# Fitting a minibinder to an alanine patch ringed by charge

Alanine offers a binder little more than a methyl group to hold. This site, on a DUF222 domain-containing protein from Thermoleophilia, presented an alanine-rich helical face bordered by arginines and glutamates. A partner had to cover that nonpolar surface while accommodating the charges around it.

Target sequence: MNRRRLAIYLNDHMAAATGAVELARRAANSNRGTPYGEALAELRTEIAEDRAALAAIMTQLGVGIDRARTTLAWGVEKLGRLKLNGQLTGYSPLSRLEEIEILELGVTGKLLLWQALRRAAPASIPESELQRLIERARSQRDRFERQRLKAAGEALAEPAPSDADT

Starting 90-residue minibinder: SSKYEGLTPEERRKKKLKEIEEWAKAFYEGIELVRKEMYEVLLQELKENPEKMTPETIKQLIEEIEEIYEEMLKNLKKQYKEDVEKVLNE

Co-folded model of the target and the binder:
């Protein structure tokens, strides 16, 4: 196993995962009390757990976490962009669609990470944990897609005639 | 798996329980890291957007972070218990 490349790869994903936790937390909070709220709260907790699992995997592989790069650069940039959208225009159906879409892309990237780890380094990580993480990422992707399509219908489709304004 | 090859049933059980314990410790440390990171982001938000960070907003964000943290700990304890029981019932 190439340990230098492994450390780079895992830390790139740790940075993305930090941003995903914060985006998921904000998306769940912004959608509290909507038809999206329960699903987003469940996915938020799972995303936080998967971040913790990635940290645990890095511990088991003896790969150090680049706390300065992972936490500061990625998380701050993502929060800044999402906060600006919410501050300037308020939270909108388009905001919801875009956040769910980014989260689904992030989960898809996480699935690719787990599959790459299963191929590259199975002995150091409990096989059952990698299988569980893969299955959970697939479930998360499907659940985000259902929410995303619902959000797309709300944000992009023509309003119902009784709800339309001219 | 082949990592258990040549072990007696008792040696295999002991090895599996040790692996479960080591993973649980690593996962607990990961949970503590995630909690710390959520607070670091909250601090950054306070520095960058103080006008949006009222005492009520800060309190709500702290409560949310602690809710996520407690749910993760609850899930860790449940998974650990289930993993141990599965090995002991083999």
């Amino acid at each position: 196993m190439n340990r230098r490349r492994l450390a780079i790869y895992l830390n790139d994903h740790m940075a993305a995962a930090t941003g995903a936790v914060e985006l998921a937390r904000r998306a769940a909070n912004s959608n509290r009390g909507t038809p999206y709220g329960e699903a987003l709260a469940e996915l938020r907790t799972e995303i936080a757990e998967d971040r913790a699992a990635l940290a645990a995997i890095m511990t088991q592989l003896g790969v150090g976490i680049d706390r300065a790069r992972t936490t500061l650069a990625w998380g701050v940039e993502k929060l800044g962009r999402l906060k600006l959208n919410g501050q300037l225009t308020g939270y909108s159906p388009l905001s919801r669609l875009e956040e769910i879409e980014i989260l689904e892309l992030g989960v898809t990237g996480k699935l690719l990470l787990w599959q790459a780890l299963r191929r590259a380094a199975p002995a150091s990580i409990p096989e059952s944990e990698l299988q569980r993480l893969i299955e959970r990422a697939r479930s998360q992707r499907d659940r985000f897609e259902r929410q995303r399509l619902k959000a797309a219908g709300e944000a992009l489709a023509e309003p119902a005639p009784s709800d339309a304004d001219t | 798996s082949s990592k258990y090859e040549g072990l007696t049933p008792e040696e295999r059980r002991k090895k599996k329980l040790k692996e479960i314990e080591e993973w649980a410790k690593a996962f607990y440390e990961g949970i503590e890291l995630v909690r710390k990171e959520m607070y670091e982001v909250l601090l950054q938000e306070l520095k960058e957007n103080p006008e949006k960070m009222t005492p009520e907003t800060i309190k709500q964000l702290i409560e949310e972070i602690e809710e996520i943290y407690e749910e993760m700990l609850k899930n860790l304890k449940k998974q650990y218990k289930e993993d141990v029981e599965k090995v002991l019932n083999e």

A script chose the mutations, building each mutant on the best design so far, the current lead. All structures and binding effects were computed rather than measured, and may be mistaken.

## Asn49His/Glu71Gln

Binder Asn49, in a loop, had no stable target contact, while Glu71 on helix 2 rested against target Thr45. Compared with the start, the mutant gained predicted affinity and became the current lead.

His49 grazed target Leu84, and Gln71 stayed on target Thr45. Removing a negative charge may have suited a target helix bearing Glu49, but neither mutation was tested alone.

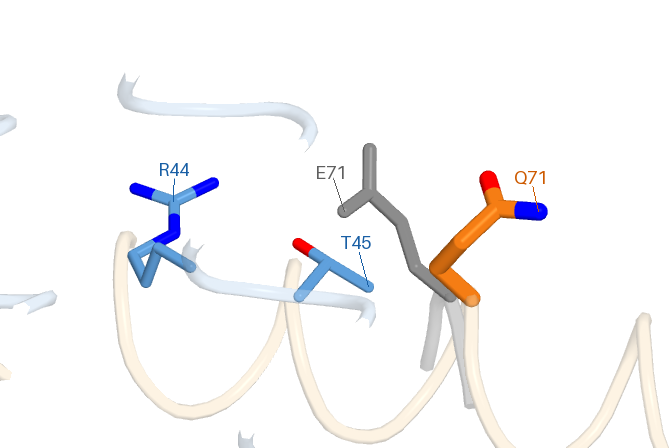
Glu71Gln beside target Arg44 and Thr45, with the old side chain gray, the new one orange and target residues blue. The close-ups each come from a single predicted structure, whose polar contacts are dashed; the description keeps to bonds found in a majority of the models.

## Ala26Thr/Phe27Leu

On binder helix 1, Ala26 touched target Ala56, Thr59 and Gln60, and Phe27 covered target Ala52 and Ala53. The modelled interface bound about as well, so the lead stayed.

Thr26 lost target Gln60, while Leu27 covered both alanines, suggesting that an aromatic ring was dispensable there.

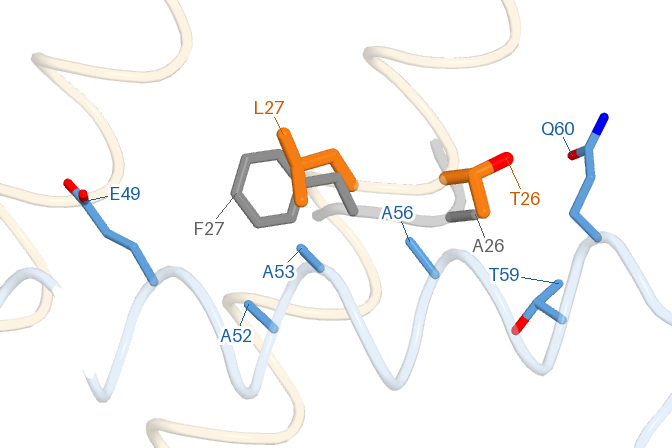
Ala26Thr/Phe27Leu with target Ala52, Ala53, Ala56, Thr59 and Gln60.

## Phe27Asn/Glu37Trp

Binder Phe27 lay on the alanine patch, and Glu37 formed a salt bridge with target Arg51. The mutant was predicted to grip far more loosely than the current lead.

The binder shifted, with Asn27 only skimming the patch and Trp37 meeting target Met14, Arg51 and Ile65. Losing nonpolar cover, the salt bridge or both probably outweighed the new packing.

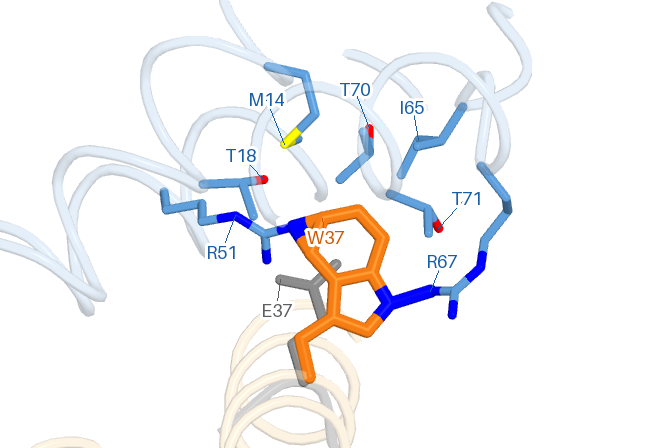
Glu37Trp with target Met14, Arg51 and Ile65.

## Glu40Ala/Val41Asn

Binder Glu40 brushed target Leu72, and Val41 sat against target Glu22. Predicted affinity was essentially unchanged, and the lead was kept.

Ala40 grazed target Trp74, and Asn41 hydrogen-bonded to target Glu22. That bond may only have repaid the cost of taking polar groups out of water.

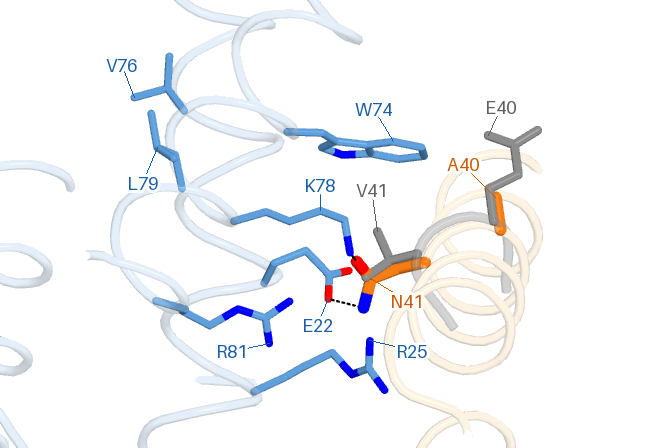
Glu40Ala/Val41Asn with target Glu22 and Trp74.

## Glu37Lys/Glu48Ser

Binder Glu37 paired with target Arg51, while Glu48, at the end of helix 1, had no consistent partner. The interface was computed to bind far worse.

No reliable pose emerged. Repulsion between Lys37 and target Arg51 was a plausible cause.

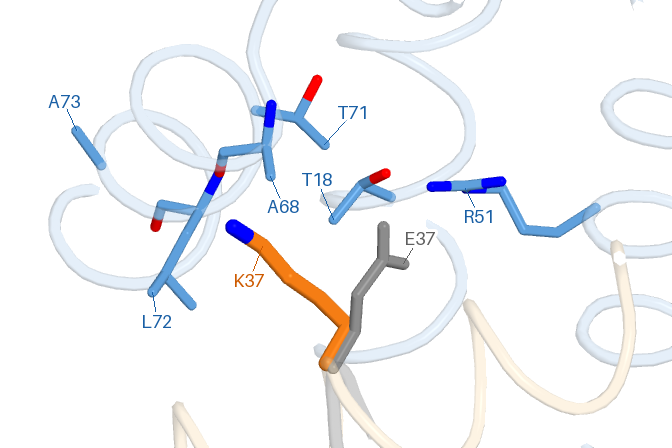
Glu37Lys overlaid on the lead's pose near target Arg51.

## Ala26Thr/Val34Trp

Binder Ala26 contacted target Ala56, Thr59 and Gln60, and Val34 nestled against target Arg51 and Ala52. With both replaced, the expected grip was much looser.

Thr26 hydrogen-bonded to target Gln60, Trp34 lay on target Ala48, and binder Met38 and Ile68 lost target Arg25. Since Ala26Thr had been tolerated in another pairing, tryptophan's bulk was the likelier problem.

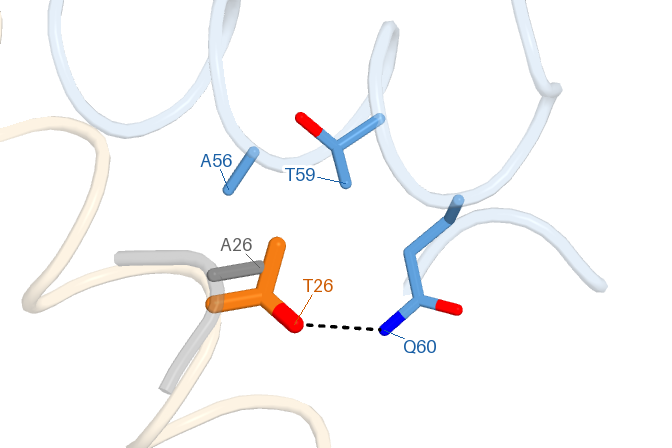
Ala26Thr with target Ala56, Thr59 and Gln60.

## Phe27Leu/Glu67Trp/Gln79Asn

Binder Phe27 covered target Ala52 and Ala53. On helix 2, Glu67 grazed target Arg44 and Gln79 leaned on target Arg132. This mutant showed a gain in predicted affinity and became the current lead.

Leu27 additionally reached target Ala56, while Trp67 and Asn79 kept their predecessors' contacts. Binder Glu82 gained a salt bridge to target Arg132, and Asp83 a hydrogen bond to target Ser128. Smaller side chains at 27 and 79 may have let the helices settle closer, though no single mutation could be credited.

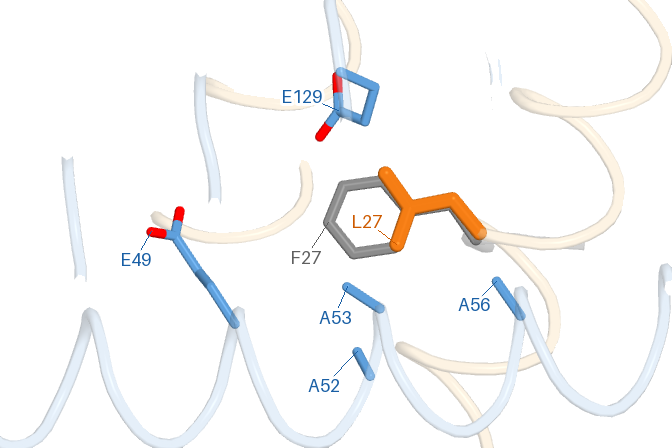
Phe27Leu with target Ala52, Ala53 and Ala56.

## Glu29Ala/Glu45Arg

On binder helix 1, Glu29 lightly touched target Thr59, and Glu45 had no lasting contact. The modelled interface bound far worse.

The binder adopted a different pose, with Ala29 out of contact and Arg45 touching target Gly86 and hydrogen-bonding to the backbone of target Leu82. The shift toward positive charge may have favored this other arrangement.

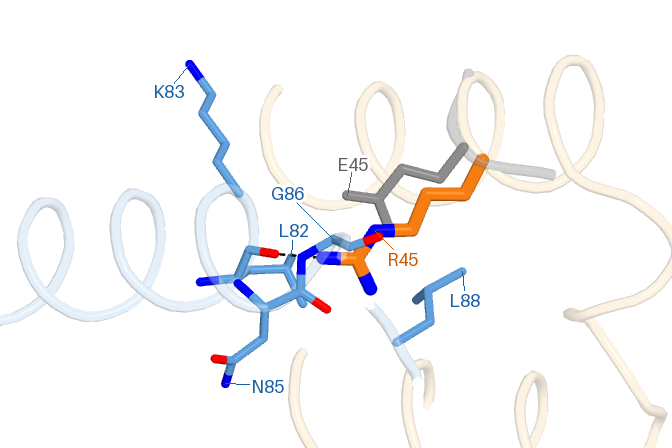
Glu45Arg near target Leu82 and Gly86, with the old binder overlaid on the new pose.

## Glu22Leu/Glu48Gln

Binder Glu22 skimmed target Gln60, and in this lead Glu48 formed a salt bridge with target Lys78. The mutant was predicted to hold about as tightly and was not adopted.

Leu22 remained peripheral and Gln48 lost contact, suggesting that this salt bridge contributed little.

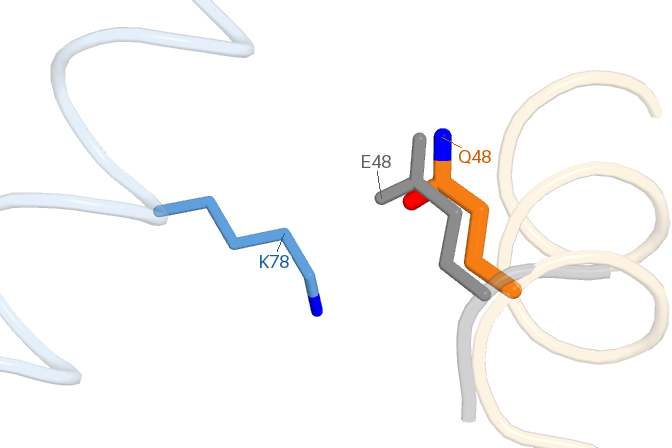
Glu48Gln with target Lys78.

## Trp23Leu/Ile65Phe

Binder Trp23 spanned target Ala53, Ala56, Ile57, Ile125, Pro126 and Glu129, while Ile65 rested on target Arg25. Predicted affinity fell sharply relative to the current lead.

The binder could not be placed with confidence. Leucine probably could not fill the space left by tryptophan's broad ring, although Phe65 may also have crowded the interface.

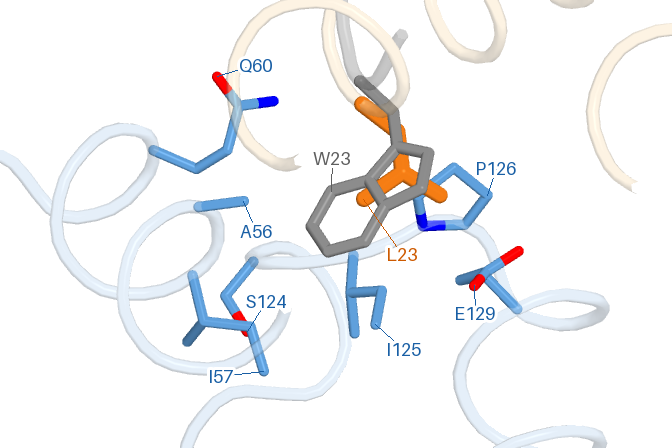
Trp23Leu overlaid on the lead's pose near target Ile57, Ile125 and Pro126.

## Leu27Phe/Glu48Lys/Glu64Lys

Binder Leu27 covered the alanine patch, and Glu48 paired with target Lys78. Binder Glu64 made salt bridges to target Arg25 and Arg44 and a hydrogen bond to target Asn29. Computed binding was far worse.

Phe27 still covered the patch, but Lys48 merely brushed target Val76, and Lys64 target Arg44. Earlier leads had carried phenylalanine, so the charge reversals, especially at 64, seemed the likelier cause.

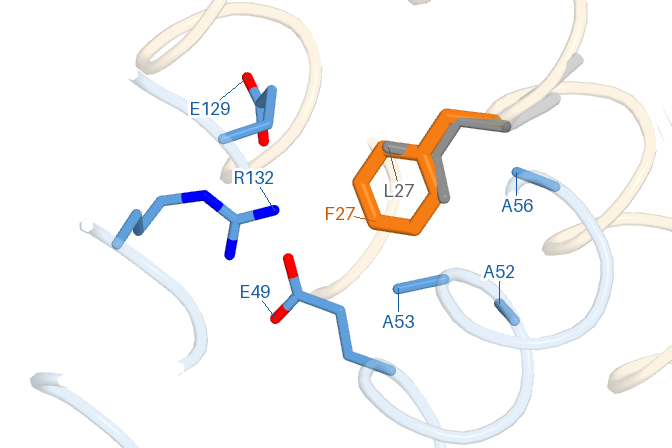
Leu27Phe with target Glu49, Ala52, Ala53 and Ala56.

## Trp23Val/Asn79Trp

Binder Trp23 lay between the alanine patch and the target's Ile125 and Pro126, and Asn79 touched target Arg132. The predicted grip became far looser.

No dependable pose was found. Shrinking Trp23 was again a likely cause, though again a bulky substitution accompanied it.

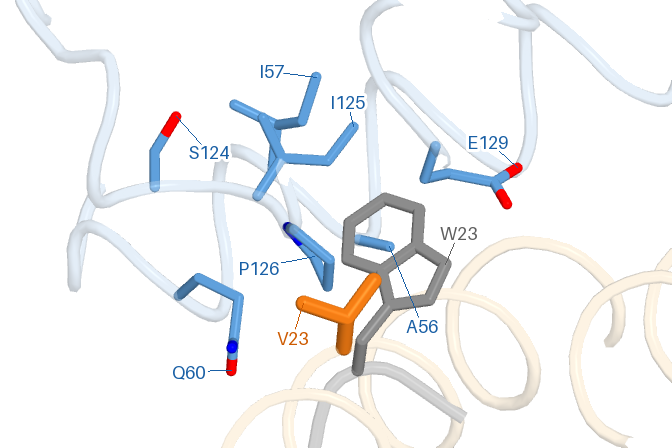
Trp23Val overlaid on the lead's pose near target Ile57, Ile125 and Pro126.

## Val34Ile/Glu37Val/Glu48Tyr

Binder Val34 sat against target Arg51 and Ala52, while Glu37 and Glu48 paired with target Arg51 and Lys78, respectively. The mutant showed a large loss of predicted affinity.

Its placement was uncertain. As with the other Glu37 replacements, leaving target Arg51 without its acidic partner may have been costly.

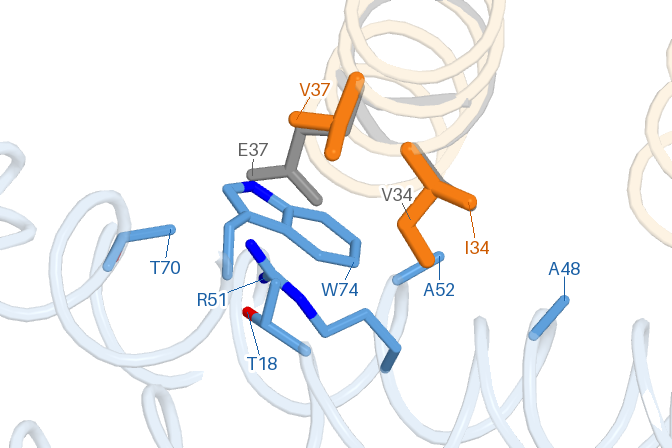
Val34Ile/Glu37Val overlaid on the lead's pose near target Arg51 and Ala52.

## Glu29Asn/Gly30Trp/Ile68Asp

Binder Glu29 grazed target Thr59, Gly30 skimmed target Ala52 and Ala55, and Ile68 lay against target Arg25 and Arg44. The interface was predicted to bind much worse.

There was no trustworthy pose to inspect. Tryptophan probably lacked room at 30, and aspartate, despite its complementary charge, may not have replaced isoleucine's packing.

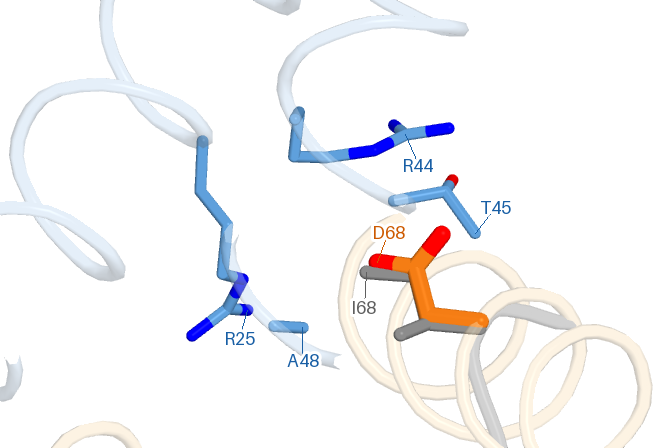
Ile68Asp overlaid on the lead's pose near target Arg25 and Arg44.

## Glu22Ser/Leu27Met/Gly30Leu

Binder Glu22 brushed target Gln60, while Leu27 and Gly30 faced the alanine patch. The mutant was expected to hold far more loosely than the current lead.

Its pose was unresolved. Enlarging Gly30 may again have held the helices apart, though the other mutations could have contributed.

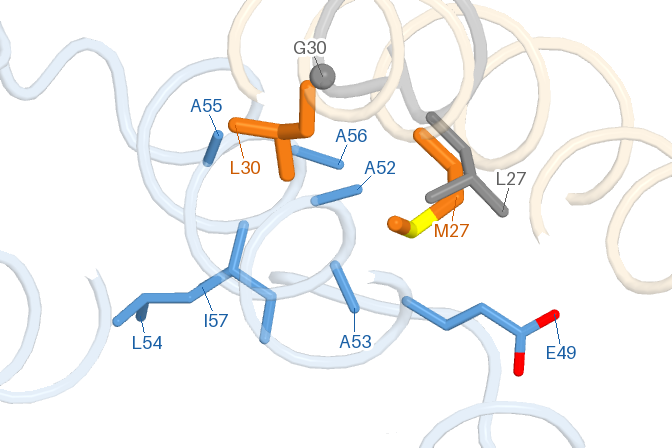
Leu27Met/Gly30Leu overlaid on the lead's pose near target Ala52, Ala53, Ala55 and Ala56.

## Leu33Tyr/Val34Arg/Glu64Tyr

Binder Leu33 lightly contacted target Arg51, Ala55, Ile65 and Arg67. Binder Val34 touched target Arg51 and Ala52, and Glu64 engaged target Arg25, Asn29 and Arg44. Computed affinity dropped steeply.

No convincing pose remained. Arg34 plausibly repelled target Arg51, and tyrosine could not reproduce Glu64's salt bridges.

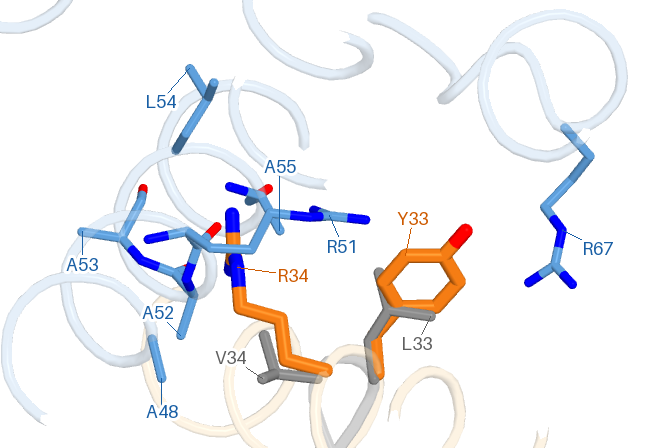
Leu33Tyr/Val34Arg overlaid on the lead's pose near target Arg51, Ala52, Ala55 and Arg67.

## Ile31Val/Gln71Arg

Binder Ile31 just reached target Ala52, and Gln71 rested on target Thr45. The modelled interface bound much as before, and the lead stayed.

Val31 and Arg71 preserved those contacts, suggesting some latitude at both positions.

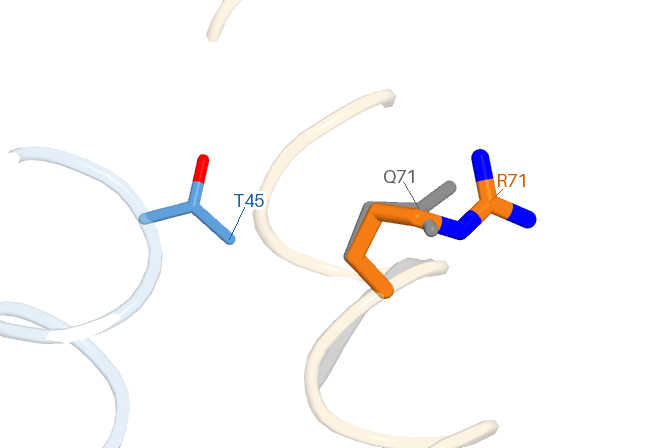
Gln71Arg with target Thr45.

## The final design

The best design carried Phe27Leu/Asn49His/Glu67Trp/Glu71Gln/Gln79Asn. It had a confidently modelled interface and was predicted to bind far better than the start.

Final sequence: SSKYEGLTPEERRKKKLKEIEEWAKALYEGIELVRKEMYEVLLQELKEHPEKMTPETIKQLIEEIEWIYEQMLKNLKKNYKEDVEKVLNE

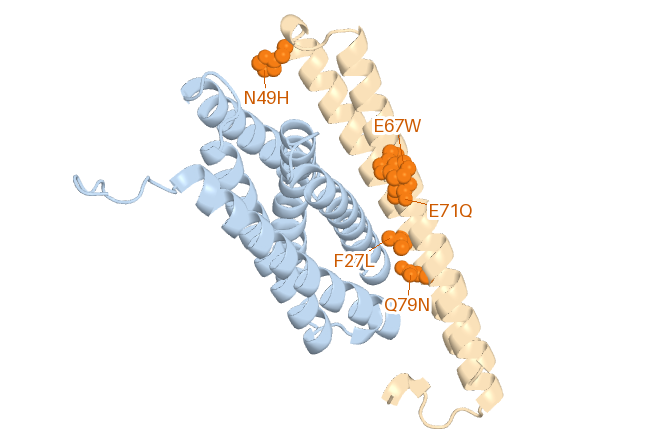
The final complex, with the target pale blue, the binder pale orange and side chains changed from the start as orange spheres.

## What this target wants

The predictions favored a close nonpolar fit along binder helix 1: a broad tryptophan at 23, leucine or phenylalanine at 27, glycine at 30 and a compact valine at 34. On helix 2, the best design kept Ile65 and Ile68 against target Arg25.

Around that core, they favored acids facing arginines: binder Glu37 with target Arg51, Glu64 with target Arg25 and Arg44, and Glu82 and Asp83 with target Arg132. Binder positions 22, 31, 40, 41 and 71 appeared more forgiving.

Because mutations always came in groups, these preferences remained inferences. The predictions argued against shrinking binder Trp23, adding bulk at 30 or 34, making 27 or 68 polar, and giving up the negative charge at 37 or 64.